Minibinder substitutions against orotidine-5'-phosphate decarboxylase

Target, orotidine-5'-phosphate decarboxylase from Microbacteriaceae: MRSFGARLWDSLGQFGPLCVGIDPHASLLESWGLDATADGARRFGLRVVEACAGRVGVVKPQVAFFERYGSAGFAALEDILAAARSAGLIVIADAKRGDIGTTMDGYAAAWLEPGSPLEADAVTLSPYLGPDSLYATITTAIRREKGVFVLAATSNPEGLPVQTALTRDDSAPGDESVAARVAREIGSQ

Starting binder, 67 residues: SRYLLDVDSDGKKFTVTNLGTRIASSYTGKWLSDTRLRLVNDDDPTDVLEVDLAAKKVIHYLNGKVQ

Predicted starting complex, target first:
Amino acid sequence: MRSFGARLWDSLGQFGPLCVGIDPHASLLESWGLDATADGARRFGLRVVEACAGRVGVVKPQVAFFERYGSAGFAALEDILAAARSAGLIVIADAKRGDIGTTMDGYAAAWLEPGSPLEADAVTLSPYLGPDSLYATITTAIRREKGVFVLAATSNPEGLPVQTALTRDDSAPGDESVAARVAREIGSQ
Amino acid sequence: SRYLLDVDSDGKKFTVTNLGTRIASSYTGKWLSDTRLRLVNDDDPTDVLEVDLAAKKVIHYLNGKVQ
């Protein structure tokens, strides 16, 4: 089985470096002749997946643009995720999830576990509530050969946001927790 | 080295992840053609990526020198 890092590396070699965002904000939907509704967002996302298949290896849906339509928005996102999986695309769910305790187990189950209707290849995480809060999700990602993208602090003097980790599938077991390592990296910025 | 080029909806702003260093930075892009793209680091104008999507190649320049 191949880690997320290896799958991403191979995909970038095969299809090139481009990751295409699926960000159906209202003015973009309008410019495509679509309504600003869950159905419009669904049609937009399916058209992007169709255009990417065989040309681009990676898509990144912005979850906020679906959840704004409630349950119908999530149903649209699930349809798009299923289509992307069927097309062989690597999917990065830009969900920016961050919470503490067993709440993060729920997010890991939703976005990273095989068989979830929201299953992605990777998910974006926010360390805002404490970097240790991400440990269970990062551990699940490694175990499932999935990835995480942890958002870095944005108050860098240079003003540049830094993502601090792709999941390291070759990390030694029994080392310092992945969450604790991420916390130190973020704090050292 | 390989790069992940995450483009925003406008097709102009990119978050670029270097897979070797695992560091992401913000770039502003200019499309030179349907398949050619020039990215300039928002914080360092001498840091430039020239992208050929058809050839699947990225050439990184720093201060005019290929990296």
């Amino acid at each position: 089985m191949r880690s997320f890092g290896a799958r991403l590396w191979d995909s970038l070699g095969q299809f090139g470096p481009l990751c295409v965002g699926i960000d159906p904000h209202a003015s973009l939907l309008e410019s495509w002749g679509l309504d600003a509704t869950a159905d419009g967002a669904r049609r937009f996302g399916l058209r992007v997946v169709e255009a990417c298949a065989g040309r681009v290896g990676v898509v990144k849906p912005q979850v906020a643009f679906f959840e704004r339509y409630g349950s119908a928005g999530f149903a649209a996102l699930e349809d798009i995720l299923a289509a992307a999986r069927s097309a062989g695309l690597i999917v990065i769910a830009d969900a920016k999830r961050g919470d503490i305790g067993t709440t993060m187990d729920g997010y890991a189950a939703a976005w990273l576990e095989p068989g979830s209707p929201l299953e992605a290849d990777a998910v974006t995480l926010s360390p805002y509530l404490g970097p240790d809060s991400l440990y269970a999700t990062i551990t699940t990602a490694i175990r499932r050969e999935k990835g995480v993208f942890v958002l870095a602090a944005t108050s860098n003097p240079e003003g540049l946001p830094v993502q601090t980790a792709l999941t390291r599938d070759d990390s030694a077991p029994g080392d310092e927790s992945v969450a604790a390592r991420v916390a130190r990296e973020i704090g050292s910025q | 080295s390989r790069y992940l080029l995450d483009v925003d909806s406008d097709g102009k702003k990119f978050t670029v992840t270097n897979l070797g260093t695992r560091i992401a930075s913000s770039y502003t892009g200019k499309w030179l053609s349907d398949t050619r793209l020039r990215l300039v680091n928002d914080d360092d104008p001498t840091d430039v990526l020239e992208v050929d999507l058809a050839a699947k190649k990225v050439i990184h320049y720093l201060n005019g020198k290929v990296q």

The site centred on the target strand L18 to I22, with P17 just before it and helical L8, W9 and L12 nearby. The binder's first strand paired with the target backbone at P17 and C19, while binder L19, L53, K56 and V58 packed against the surrounding surface. Nothing was tested at the bench: all structures and binding effects are model predictions. Each mutant was made from, and compared with, the best design so far, called the incumbent.

The first mutant, S9T with S25Q, was predicted to bind better and became the incumbent. In the binder loop after the first strand, S9 had only grazed target D23 and H25, whereas T9, with its extra methyl, packed on D23. On the third strand, Q25 brushed target V162 where serine had made no lasting contact. Neither substitution could be credited alone.

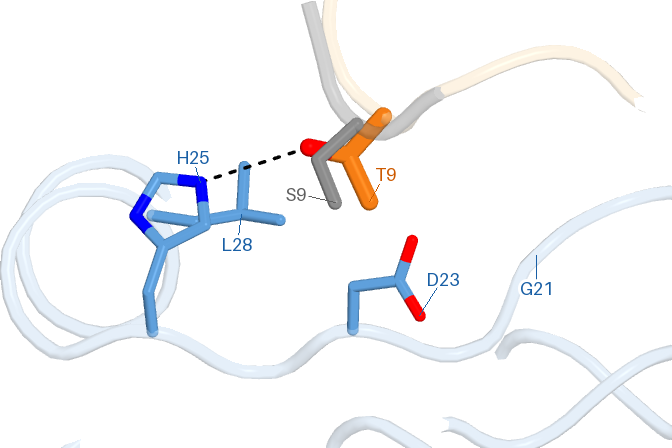
S9T beside target G21, D23, H25 and L28, with the old side chain gray, the new one orange and target residues blue. The close-ups each come from a single predicted structure, whose polar contacts are dashed; the description keeps to bonds found in a majority of the models.

L53E was predicted to be severely damaging and was dropped. The binder's loop leucine had rested on target P17; with glutamate, the model could not place the binder reliably. A carboxylate is presumably a poor partner for the nonpolar proline ring.

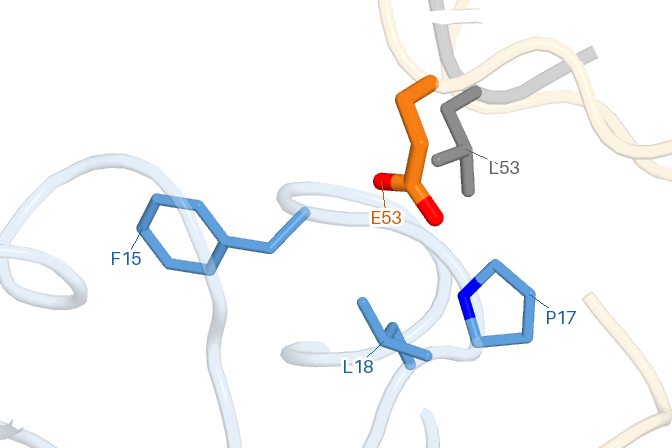
L53E with target F15, P17 and L18.

With L4M and T9S, predicted binding was stronger, and both were kept. Binder L4 had packed on target L12, C19, V58 and F149. The longer, flexible methionine gave up V58 but reached L8 and I92. The restored serine hydrogen-bonded to target D23 through both side chain and backbone, and binder V7 gained a backbone bond to target G21. Deeper hydrophobic packing or longer strand pairing could each have contributed.

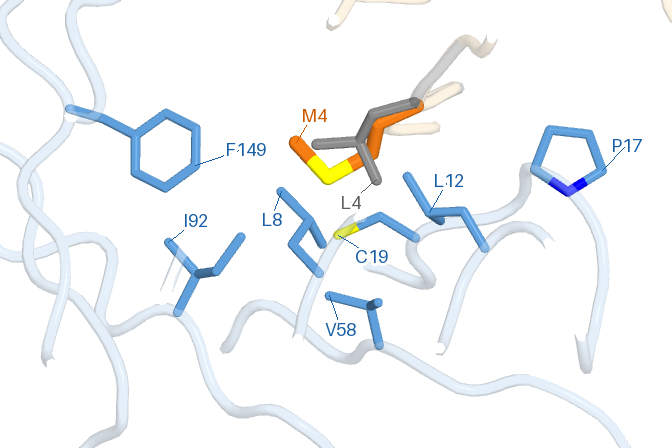
L4M among target L8, L12, P17, C19, V58, I92 and F149.

D6A was predicted to be advantageous and joined the incumbent. On the first strand, aspartate had packed on target C19 and formed a salt bridge with target K60; alanine kept only the C19 contact. The ion pair may not have repaid the cost of stripping water from a carboxylate, or a smaller residue may simply have fitted more easily.

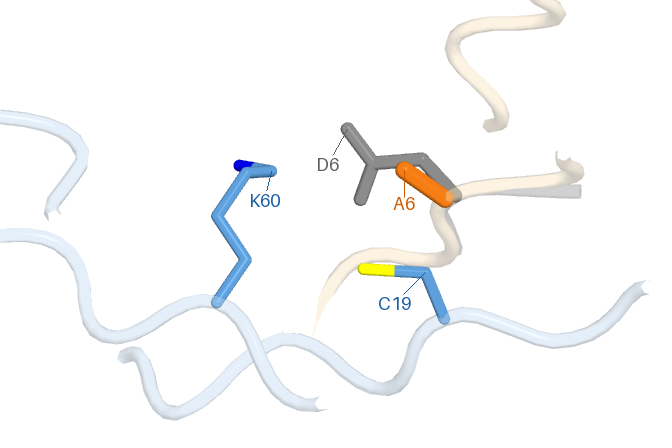
D6A with target C19 and K60.

The mutant carrying R2I and M4F was predicted to bind far worse and was discarded. Binder R2 had packed on target W9 and L12 and hydrogen-bonded to the W9 backbone, while isoleucine merely skimmed L12. F4 regained target V58 but lost L12 and F149. The binder shifted, picking up contacts with target L18 and F44, and its own V58 left target P17. A rigid ring may have fitted the pocket poorly, but the substitutions were not tested separately.

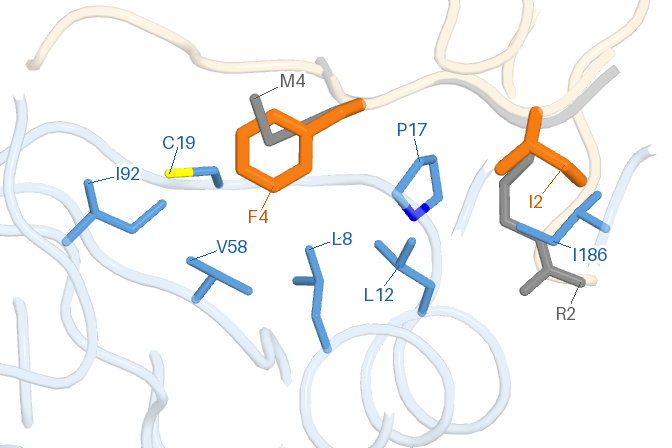
M4F and R2I, with the old binder laid onto the new pose, near target L8, L12, P17, C19, V58 and I92.

Combining R2L with Y3Q made predicted binding much weaker, so neither was retained. L2 still packed on target W9 and L12 but could not supply arginine's hydrogen bond. Q3 kept tyrosine's faint contact with target P17 and lost that with L12. Further off, binder K56 stopped packing on target Q14 and F15. Either substitution could have been responsible.

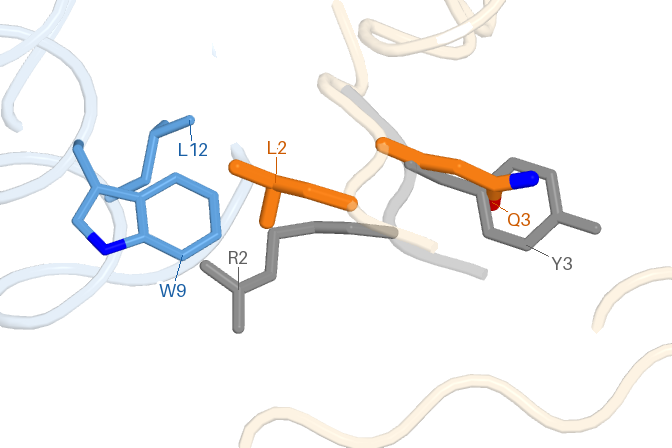
R2L and Y3Q, with the old binder laid onto the new pose, beside target W9 and L12.

R22K left predicted binding about the same, and the incumbent stood. This third-strand arginine had scarcely reached target G187. Lysine kept the positive charge and packed on target L166 in a shifted pose, without evident benefit.

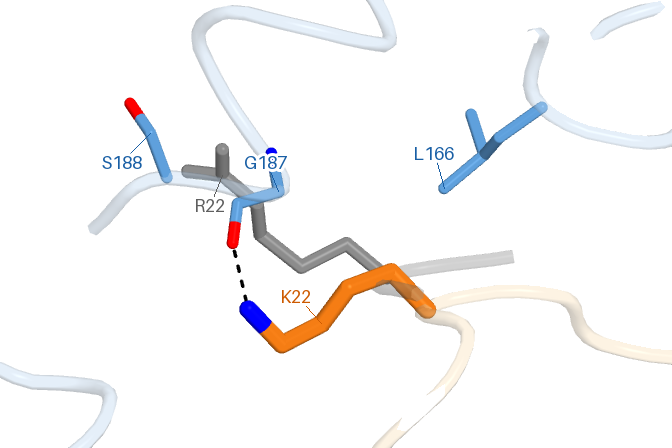
R22K with target L166, G187 and S188.

L53R was predicted to bind worse and was set aside. The incumbent's leucine packed on target P17 and L18, but arginine lost P17 and only brushed L18 and target V56. Binder R22 also came up against the like-charged target R168. Since both charges had fared poorly at binder position 53, the patch probably favored a nonpolar partner.

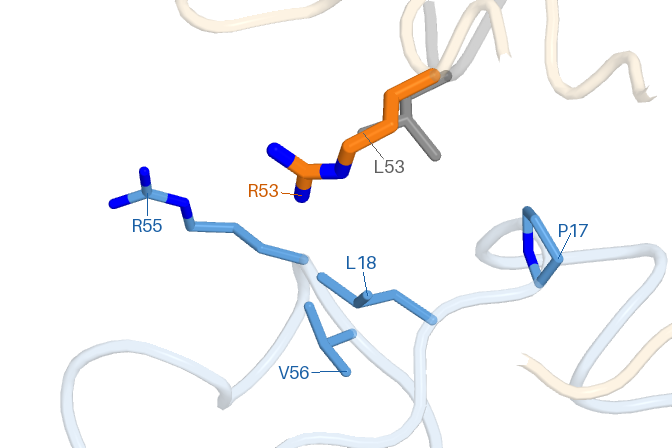
L53R with target P17, L18, R55 and V56.

R2N was predicted to be tolerated, with no gain to carry forward. The short asparagine lost arginine's hydrogen bond and packing, leaving a glancing contact with target W9 as the pose moved. Arginine's contacts thus seemed dispensable. The earlier losses with I2 and L2 might have reflected their accompanying substitutions, or a preference for polar residues here.

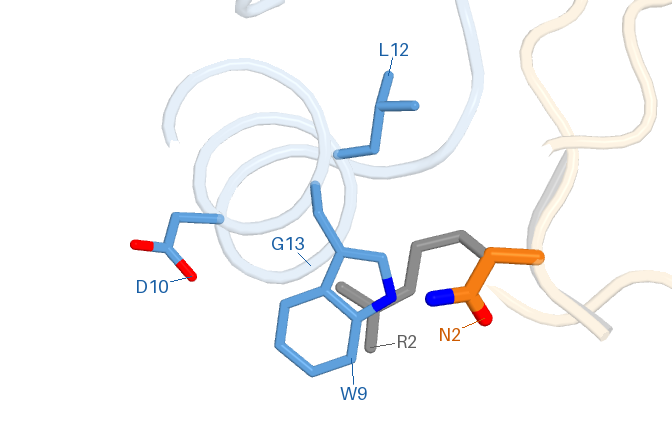
R2N with target W9, D10, L12 and G13.

For S26R, predicted binding was essentially unchanged, and serine stayed. It had packed on target S155 from the third strand, whereas arginine found no stable partner. The binder moved, bringing its D8 near the like-charged target D23. The S155 contact apparently mattered little.

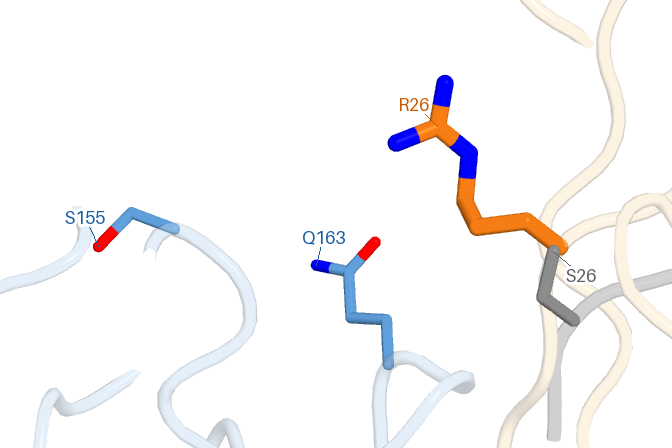
S26R with target S155 and Q163.

A6M was predicted to be highly damaging and was not kept. Methionine added packing on target K60 to alanine's contact with C19, but the pose shifted. Binder V7 and S9 lost their hydrogen bonds to the target G21 backbone, and S9 lost its backbone bond to D23. The bulk probably pried the paired strands apart, consistent with alanine also outperforming aspartate.

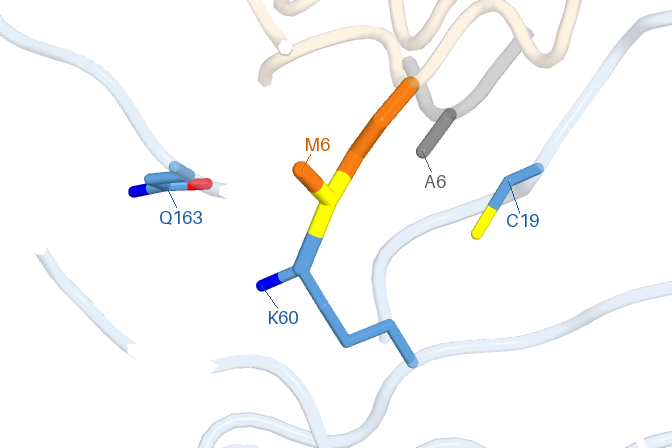
A6M with target C19, K60 and Q163.

The A24S mutant was predicted to bind better and replaced the incumbent. On the third strand, alanine had lightly touched target A153; in an altered pose, serine lay just as lightly against T164 and A165. A hydroxyl could suit this loop, but no new hydrogen bond appeared, and the contacts did not explain the gain.

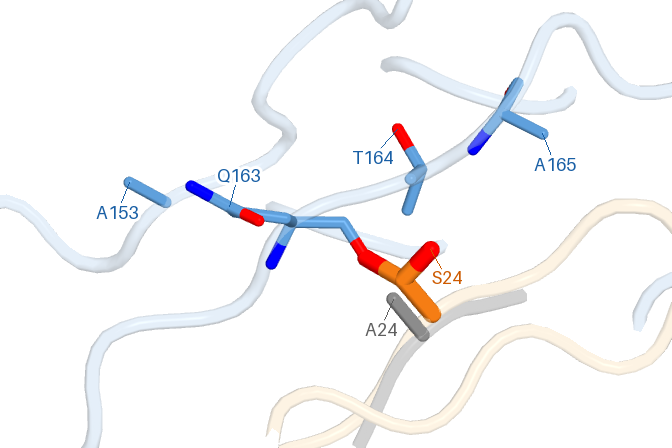
A24S with target A153, Q163, T164 and A165.

Y3W made no appreciable difference to predicted binding and was not adopted. Both aromatic residues only skirted target L12 and P17. Side chains alternate along a strand, so binder position 3 probably faced away from the pocket holding M4.

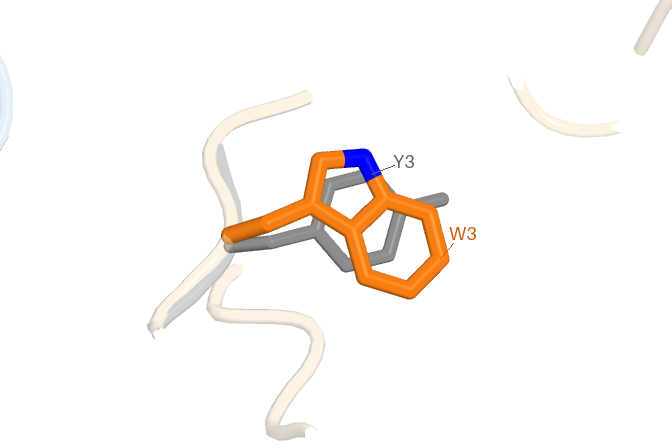
Close-up of Y3W, with no target residue near enough to be drawn.

V7M was predicted to be neutral, so valine remained. Both residues packed on target L18 and bonded to the C19 and G21 backbone, interactions that needed no extra side-chain length. Binder S26 gained packing on target S155, to no clear effect.

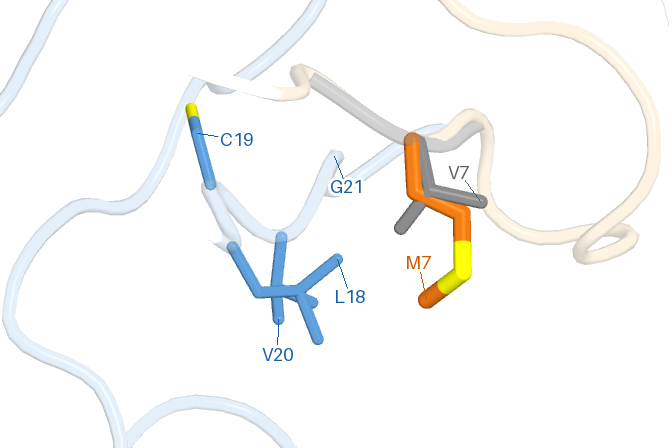
V7M with target L18, C19, V20 and G21.

Together, L5V and I23V were predicted to be tolerated but did not displace the incumbent. V5 lost leucine's packing on target P17 yet preserved the backbone bonds to P17 and C19. V23 lost isoleucine's marginal contact with target T164, and the pose shifted. The intact strand pairing may have made these shorter side chains acceptable.

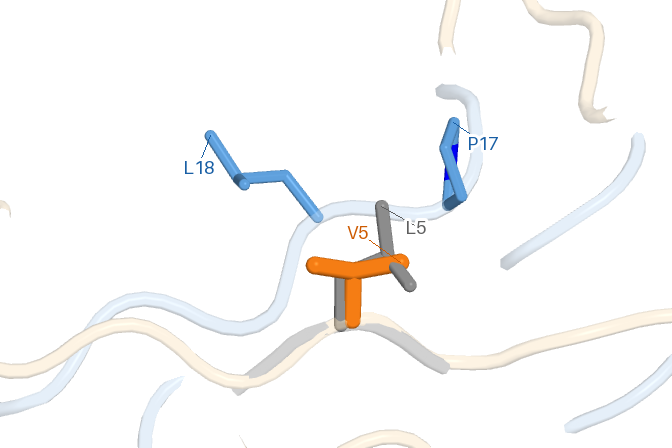
L5V with target P17 and L18.

The best design overall carried L4M, D6A, A24S and S25Q. It was predicted to bind far better than the starting binder, with a confidently modelled interface.

Final binder: SRYMLAVDSDGKKFTVTNLGTRISQSYTGKWLSDTRLRLVNDDDPTDVLEVDLAAKKVIHYLNGKVQ

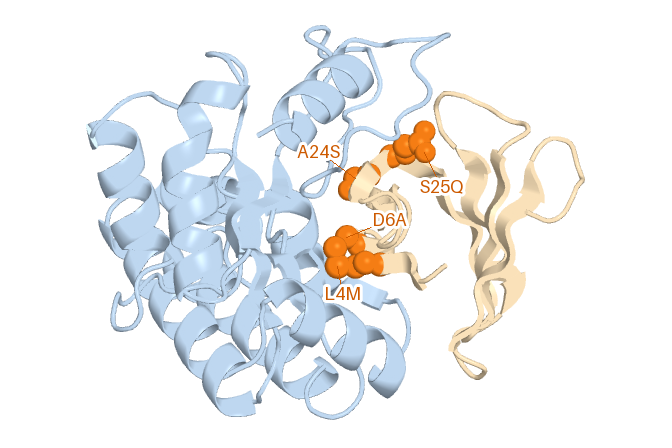
The final complex, with the target pale blue, the binder pale orange and side chains differing from the start as orange spheres.

The predictions favored a binder strand paired through positions 5 and 7 with target P17, C19 and G21, followed by S9 hydrogen-bonding to G21 and D23. Along it, they favored a small residue at position 6 and hydrophobic residues at 5 and 7. Methionine at position 4 filled the pocket lined by target L8, L12, C19, I92 and F149, though its benefit was never isolated. Leucine at binder position 53 suited target P17 and L18. Binder L19, K56 and V58 completed the interface but were never varied, while S24 and Q25 lay at its fringe.

The clearest things to avoid, according to the predictions, were charge at binder position 53 and bulk at position 6, where even a salt bridge to target K60 did worse than alanine. The pairs R2I with M4F and R2L with Y3Q were also strongly disfavored, although single substitutions at positions 2, 3, 7, 22 and 26 were tolerated.